The target is a phosphohistidine phosphatase from Cytophagales, an enzyme of the kind that removes phosphate from phosphorylated histidine; the sequence shown may be only one domain of it. The binder is a 94-residue miniprotein built mostly of helices. Every structure and every effect on binding described here is a computed estimate, and none has been tested at the bench.

Target sequence: MVKKLFLLRHGHDVSGFNMRDYDRTLSSQGVSVISSLSERLSLEDFNVDLILCSPAIRTMQTCDIMTEGLKYPGKVEYINAIYEATTQQLFLLINQLDDSIDSVLLIGHNPGISYLCDYLQGTNHTEMAPGELIGITMEVERWSEVSKGIGLSL
Starting binder: DRDRDRDRDRDWDRRRRERRERYEERGIDVEVRPLPENYPEDILERLRERLEELDGSDSAARARLRRALEDLLENADDPELRERVREALRELDR

The two are predicted to dock like this:
Amino acid sequence: MVKKLFLLRHGHDVSGFNMRDYDRTLSSQGVSVISSLSERLSLEDFNVDLILCSPAIRTMQTCDIMTEGLKYPGKVEYINAIYEATTQQLFLLINQLDDSIDSVLLIGHNPGISYLCDYLQGTNHTEMAPGELIGITMEVERWSEVSKGIGLSL
Amino acid sequence: DRDRDRDRDRDWDRRRRERRERYEERGIDVEVRPLPENYPEDILERLRERLEELDGSDSAARARLRRALEDLLENADDPELRERVREALRELDR
């Protein structure tokens, strides 16, 4: 009766004058922050049924660090639409998830993931930092039942 | 023609090869997952499917479905869509 959504903004990335945005990689600081996060979550027995990840390099690197640290055994889906997604596009992605999935980690980008967090919680001030993880619990049986303000912080 | 082939293909081929090599090295297949073009209508269709599945005795599910329909009504501008959402709300209350 509960669906859980975890939102993770990719780690801090490098600014390279020879790189396209899509190809930006994590900085050493970004790697360190995500590594520490995955270690803490592993100690807390963090688990999800599905990971949805933007295919930008920085989000894929973030995902790799997370899955390795968590020893995550499940499925990762790389979805182009998450790259530079609007809040509406992210909401549609969540709304249409298979109902056999109860918990999802979505690795994406600002401002879309911060705005999605606000939409689900009925707030208007979320600004996720690089490497920040926010958990949201929603008392629904189906992902299609998710609506504005239904989410509570975990 | 040889010059045109070199100019035309050099930048495009290099970028494609670099991207492909990163993905193939990791065994990753990036898929385009289609998103609906008619966002409010697609949500209404899913909510009506849920409405047809409801057991009349499941008051919690009915309340959640009502909230979702009301949220959709708040975000819908099209008068015809708004009436369809209101119709779904009336059906839910029967």

The target site combines several surfaces. One helix offers Met60 and Asp64, and a neighbouring strand runs from Lys75 to Ile79. Another helix presents Gln88, Phe91, Leu92 and Gln96. A loop region carries charges of both signs, including Glu141, Arg142 and Glu145. The binder meets these with helices 2, 3 and 4 and one short strand. Each variant below is compared with the running best, which changes only when a variant is predicted to be better.

What does the swap A68D, on binder helix 4, do to the starting design?

Prediction: it is expected to hurt, so Ala68 stays. Ala68 packs against target Glu145. The model settles on no reliable placement for the variant, so its new contacts can't be read. A likely reason is that Asp68 would put a second negative charge beside Glu145.

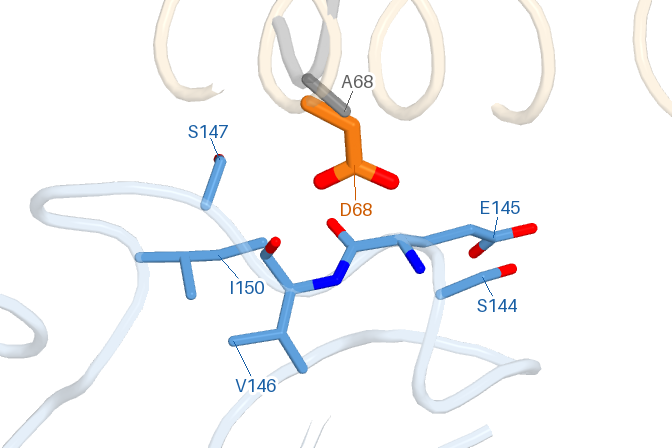
A68D, with the old side chain in gray, the new one in orange and target residues, including Glu145 and Ser147, in blue. The close-ups each come from a single predicted structure, whose polar contacts are dashed; the description keeps to bonds found in a majority of the models.

Further along helix 4, what happens with N75L?

Prediction: this variant is more likely to bind, by the model, and Leu75 is carried forward. Asn75 makes only marginal contact with target Tyr119, whereas Leu75 packs on Gln88 and Phe91. The gain probably comes from placing a greasy side chain against an aromatic one.

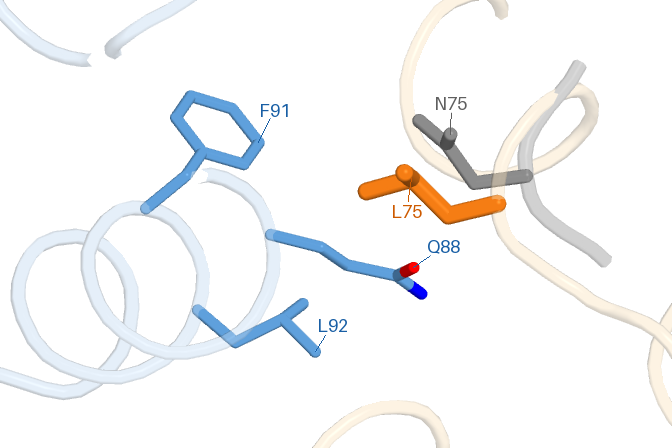
N75L beside target Gln88, Phe91 and Leu92.

How does the triple variant D29E + R50Q + R67Y compare, with swaps on strand 1, helix 3 and helix 4?

Prediction: affinity is expected to be about unchanged, and none of the three is kept. Glu29 keeps the backbone pairing with target Gly74 and Val76. Gln50 loses Arg50's salt bridges to Glu141 and Glu145, but gains a hydrogen bond to Ser144 and leaves behind a like-charge clash with Arg142. Residue 67 hardly meets the target either way. Losses and gains at position 50 may offset each other, though the swaps aren't separated.

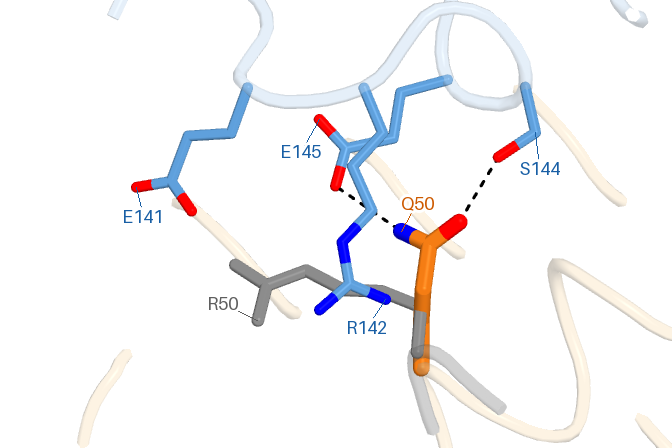
R50Q near target Glu141, Arg142, Ser144 and Glu145.

On helix 2, what does R19I + Y23L do?

Prediction: the pair is expected to enhance affinity, and both swaps join the running best. Ile19 gives up Arg19's salt bridge with target Asp64 but still packs on Met60. Leu23 loses Tyr23's hydrogen bonds to Asp64 yet keeps its packing on Asp64 and Val76. Binder Trp12 now also reaches Met19, Asp23 and Thr25. Greasier side chains may suit this patch better, but this variant can't say which swap matters.

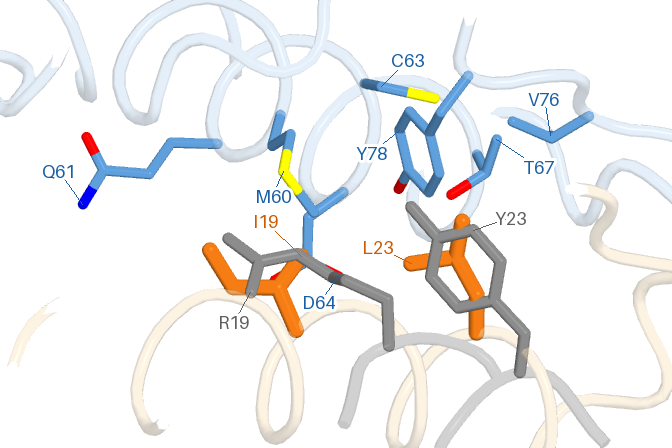
R19I and Y23L around target Met60, Asp64, Val76 and Tyr78.

What follows from D9M + L75A, on helices 1 and 4?

Prediction: the variant is less likely to bind, by the model, and is dropped. Ala75 has no steady contact where Leu75 packs on target Gln88 and Phe91. Met9 escapes Asp9's like-charge closeness to Asp23 but gains little else. The lost bulk at position 75 is the plausible cause, though D9M isn't ruled out.

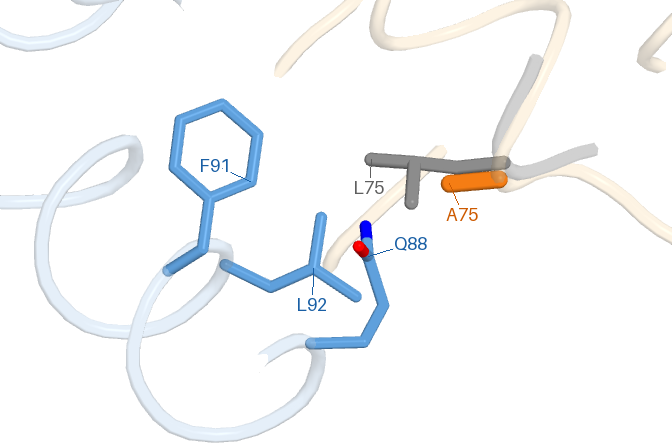
L75A beside target Gln88, Phe91 and Leu92.

What if R16D, on helix 2, is paired with N38G, in a loop?

Prediction: this pair is expected to reduce affinity, so Arg16 and Asn38 remain. Arg16 forms a salt bridge with target Asp23, hydrogen-bonds to the backbone of Tyr22 and Pro55, and packs on Tyr22, Ile57 and Met60. Asp16 holds none of this. Residue 38 has no steady contact before or after, so the reversed charge at 16 is the likelier culprit.

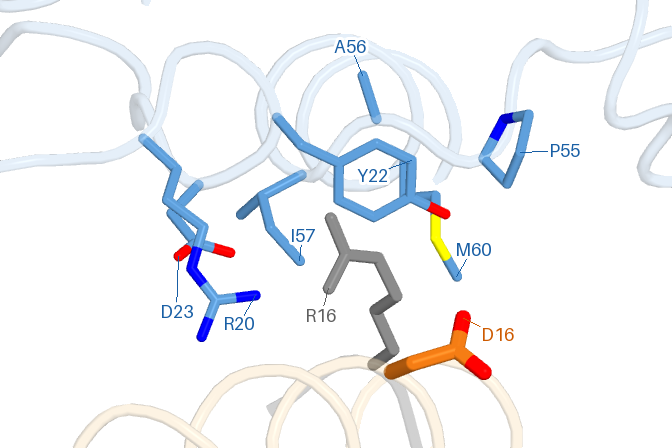
R16D near target Arg20, Tyr22, Asp23, Pro55 and Met60.

On strand 1, how does E31M fare?

Prediction: no real change in binding is expected, and Glu31 stays. Met31 loses the salt bridge with target Lys75, but also the like-charge closeness to Glu77. Packing on Lys75 and backbone pairing with Val76 and Tyr78 both survive, which may be why so little changes.

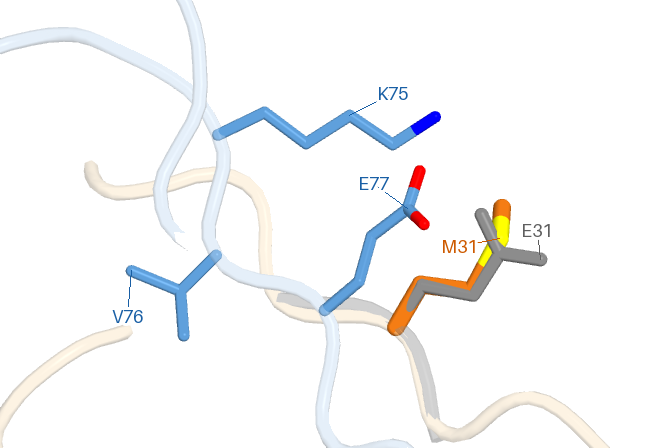
E31M beside target Lys75, Val76 and Glu77.

What does I28L + D42E do, in a loop and on helix 3?

Prediction: it is expected to hurt badly, and neither swap is kept. Leu28 still packs on target Thr67 and Tyr72, trading Val76 for Pro73, and Glu42 packs on Gln96, which Asp42 only grazes. Arg16 loses its hydrogen bond to the backbone of Tyr22. These modest shifts don't account for so large a drop, and the two swaps can't be told apart.

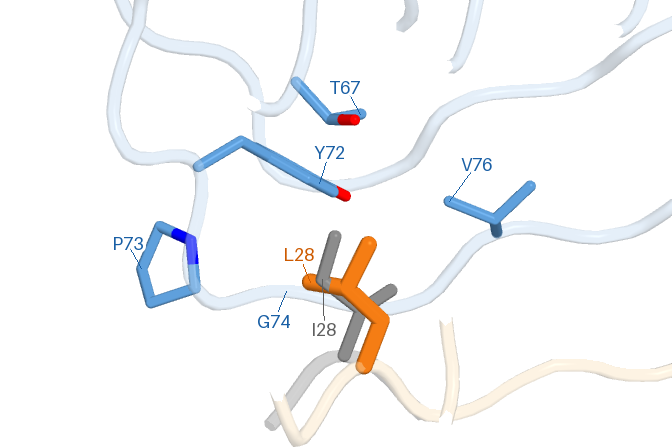
I28L near target Thr67, Tyr72, Pro73 and Val76.

With Ile19 now in the running best, what does I19R do by itself?

Prediction: the return to arginine is expected to reduce affinity, so Ile19 holds its place. Arg19 regains a salt bridge with target Asp64 and still packs on Met60. However, binder Trp12 loses its packing on Met19, Asp23 and Thr25. The new salt bridge apparently doesn't repay what is lost around it.

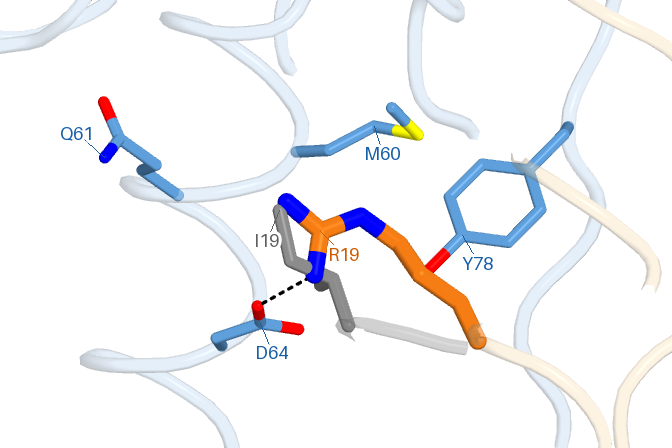
I19R beside target Met60, Asp64 and Tyr78.

At the start of helix 3, what does Y39I change?

Prediction: the swap is expected to help, and Ile39 is carried forward. Tyr39 touches target Gln96 through a backbone hydrogen bond; Ile39 instead packs its side chain on Leu92 and Gln96. Since this swap stands alone, the gain is its own, probably from greasy contact with Leu92.

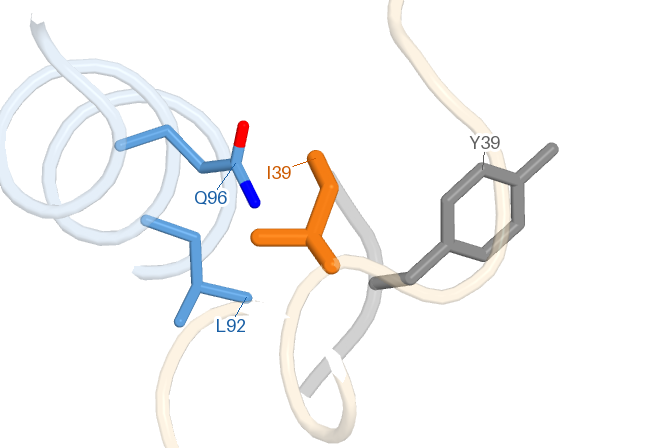
Y39I beside target Leu92 and Gln96.

What becomes of W12F + I19R + L75R, spread over a loop and helices 2 and 4?

Prediction: the triple variant is far less likely to bind, by the model, and is rejected. In the running best, Ile19 packs on target Met60 and Asp64, and Leu75 on Gln88, Phe91 and Leu92; Trp12 has no steady contact in this comparison. The variant has no dependable placement, so no replacement contacts can be named. Putting charge at two greasy positions is a reasonable suspect, but the shares are unknown.

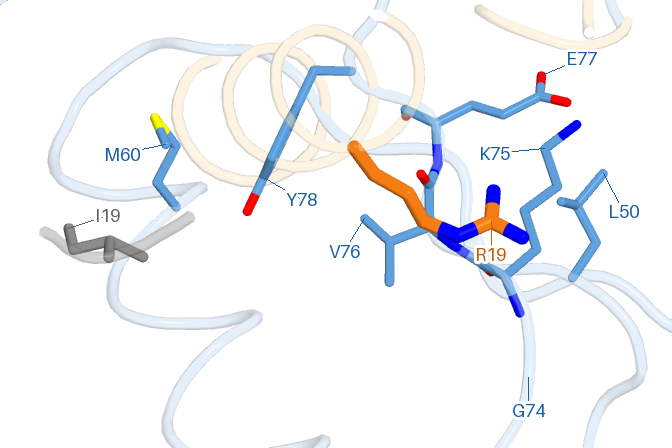
I19R from this variant, near target Met60, Val76 and Tyr78.

What does D13S do in the loop before helix 2?

Prediction: binding is expected to stay much the same, and Asp13 remains. Neither Asp13 nor Ser13 holds a steady contact with the target, which fits the flat result.

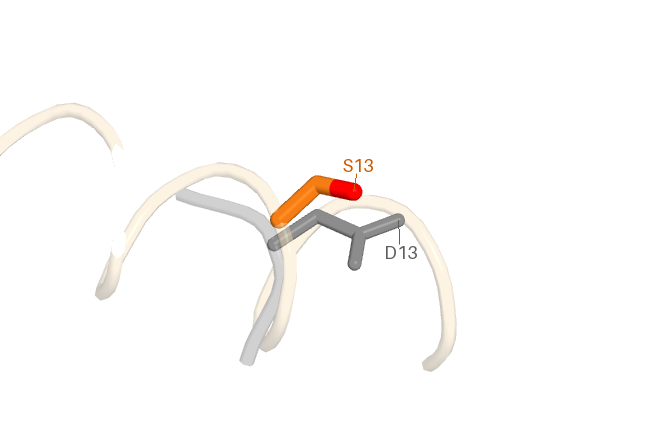
D13S, with no target residue close enough to be drawn.

How does R20Y + P40K, on helices 2 and 3, compare?

Prediction: the pair is expected to enhance affinity, and both swaps enter the running best. Tyr20 packs on target Tyr78 as Arg20 does, now with an aromatic ring. Lys40 packs on Leu92, which Pro40 only brushes, and binder Leu35 gains contact with Leu93. The added contact around Leu92 and Leu93 may help, but the credit can't be divided.

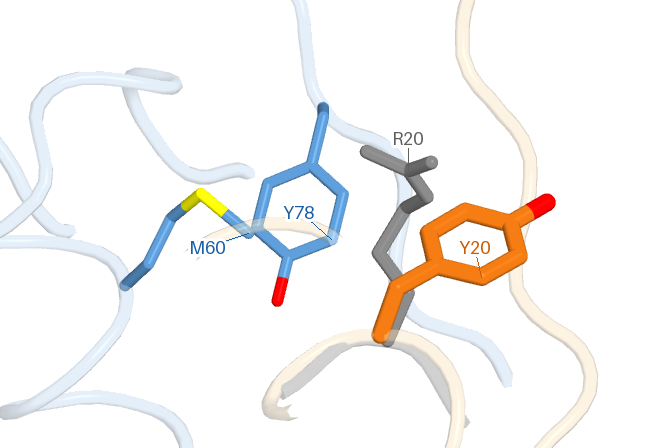
R20Y beside target Met60 and Tyr78.

Back at loop position 28, what does I28F do?

Prediction: the variant is less likely to bind, by the model, so Ile28 stays. Phe28 keeps the packing on target Thr67 and Val76 and adds Tyr72. Elsewhere, Arg16 loses its hydrogen bond to the backbone of Pro55 and its packing on Met60, while Ile19 loses Asp64. The larger ring may disturb its surroundings despite its own added contact.

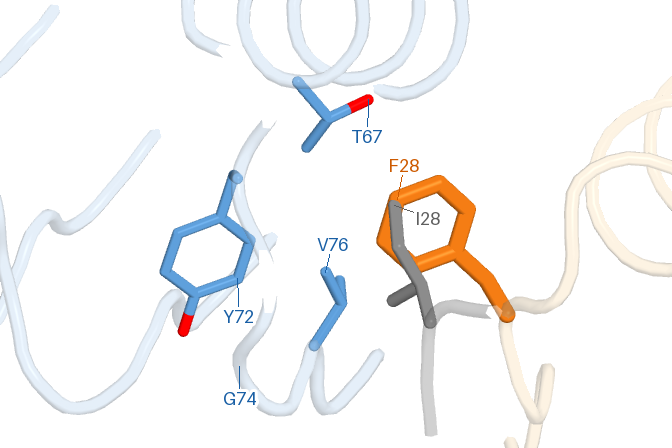
I28F near target Thr67, Tyr72, Gly74 and Val76.

What happens with R22H + L47Q, on helices 2 and 3?

Prediction: a large loss of affinity is expected, and both swaps are discarded. His22 replaces Arg22's salt bridge to target Asp64 with a hydrogen bond. Gln47 exchanges packing on Ser144 for a hydrogen bond to its backbone. Nearby, Leu23 loses Asp64 and Val76. Weaker charge pairing at Asp64 may contribute, but the two swaps remain entangled.

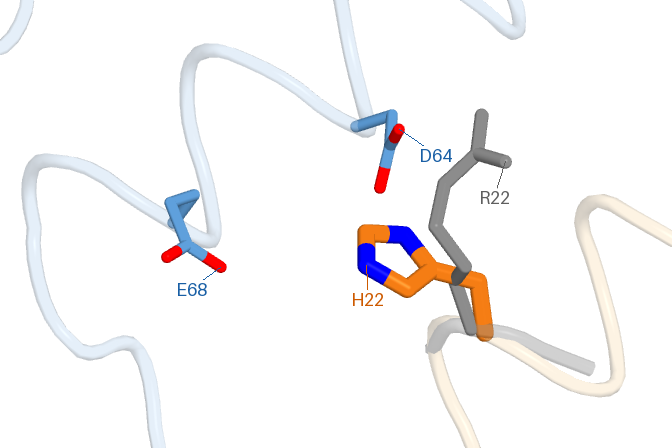
R22H beside target Asp64 and Glu68.

Do the charge-preserving swaps D9E + R15K, on helices 1 and 2, matter?

Prediction: hardly any difference is expected, and neither is adopted. Glu9 loses only a marginal touch on target Arg20. Lys15 packs on Ile57 where Arg15 packs on Thr25. Keeping the charge at both positions may explain the small effect.

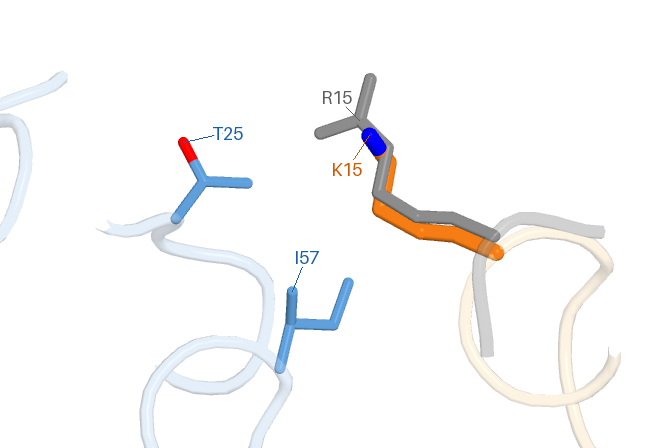
R15K near target Thr25 and Ile57.

What does L35Y + L65V + L92V do, across a loop and helices 4 and 5?

Prediction: the triple variant is expected to help, and all three swaps are carried forward. Tyr35 keeps Leu35's packing on target Ala81 and Leu93, then adds packing on Gln89 and a hydrogen bond to its backbone. Val65 barely reaches Glu145, and binder residue 92 has no steady contact before or after. Tyr35 is the likeliest contributor, being both larger and able to hydrogen-bond, though it isn't tested alone.

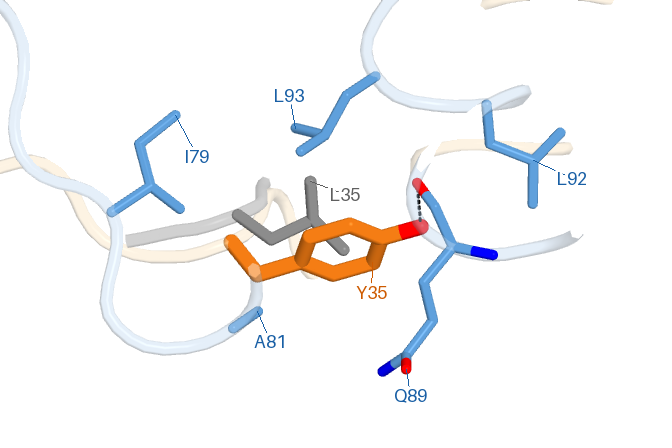
L35Y among target Ala81, Gln89, Leu92 and Leu93.

What does D11S + L75Y do, on helices 1 and 4?

Prediction: affinity is expected to hold about level, so Asp11 and Leu75 stay. Tyr75 keeps the packing on target Gln88 and Phe91, loses Leu92, and gains a hydrogen bond to Tyr119. Residue 11 has no steady contact either way. The exchange at 75 may roughly balance.

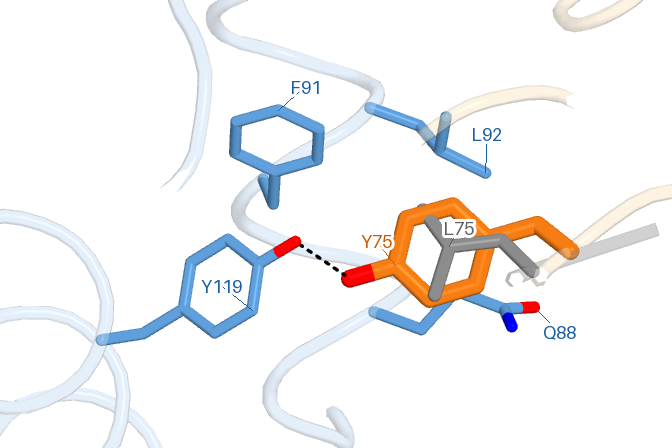
L75Y beside target Gln88, Phe91, Leu92 and Tyr119.

The overall best is therefore the design that gained L35Y + L65V + L92V. It also carries R19I, R20Y, Y23L, Y39I, P40K and N75L, and it is predicted to be far better than the start.

Final binder: DRDRDRDRDRDWDRRRREIYERLEERGIDVEVRPYPENIKEDILERLRERLEELDGSDSAARARVRRALEDLLELADDPELRERVREALREVDR

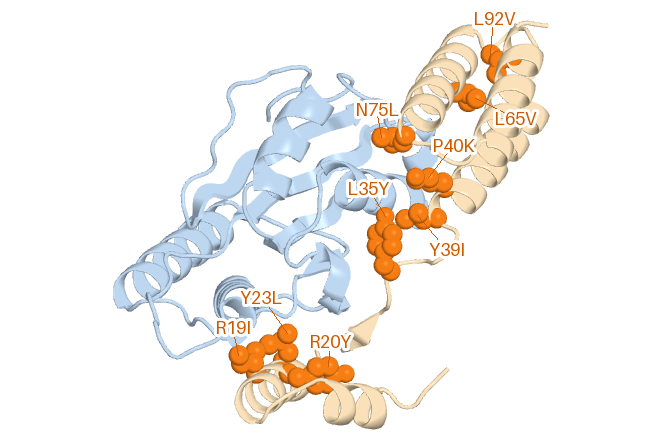
The whole final complex, target pale blue and binder pale orange, with side chains that differ from the start as orange spheres.

What does this target want from a binder? The predictions favor greasy side chains facing its greasy patches. Position 39 favors Ile over Tyr against Leu92 and Gln96. Position 75 favors Leu over Asn against Gln88 and Phe91; Tyr seems tolerated there, while Ala and Arg appear only in losing combinations. Position 19 favors Ile over Arg near Met60, even though Arg can pair with Asp64. Tyr35, Tyr20 and Lys40 belong to improved designs, but their separate worth is unproven.

Charge still has its places. Arg16 near Asp23 and Arg22 near Asp64 look worth keeping, though both were changed only alongside other swaps. Position 68 favors small, neutral Ala over Asp beside Glu145. Position 28 favors Ile: Phe alone is predicted to be worse, and Leu fails in company with D42E. Position 31 tolerates Met, perhaps because its backbone pairing persists. What the predictions advise against is negative charge near Glu145, charge in the greasy patches, and judging a swap by its own new contacts while ignoring what its neighbours lose.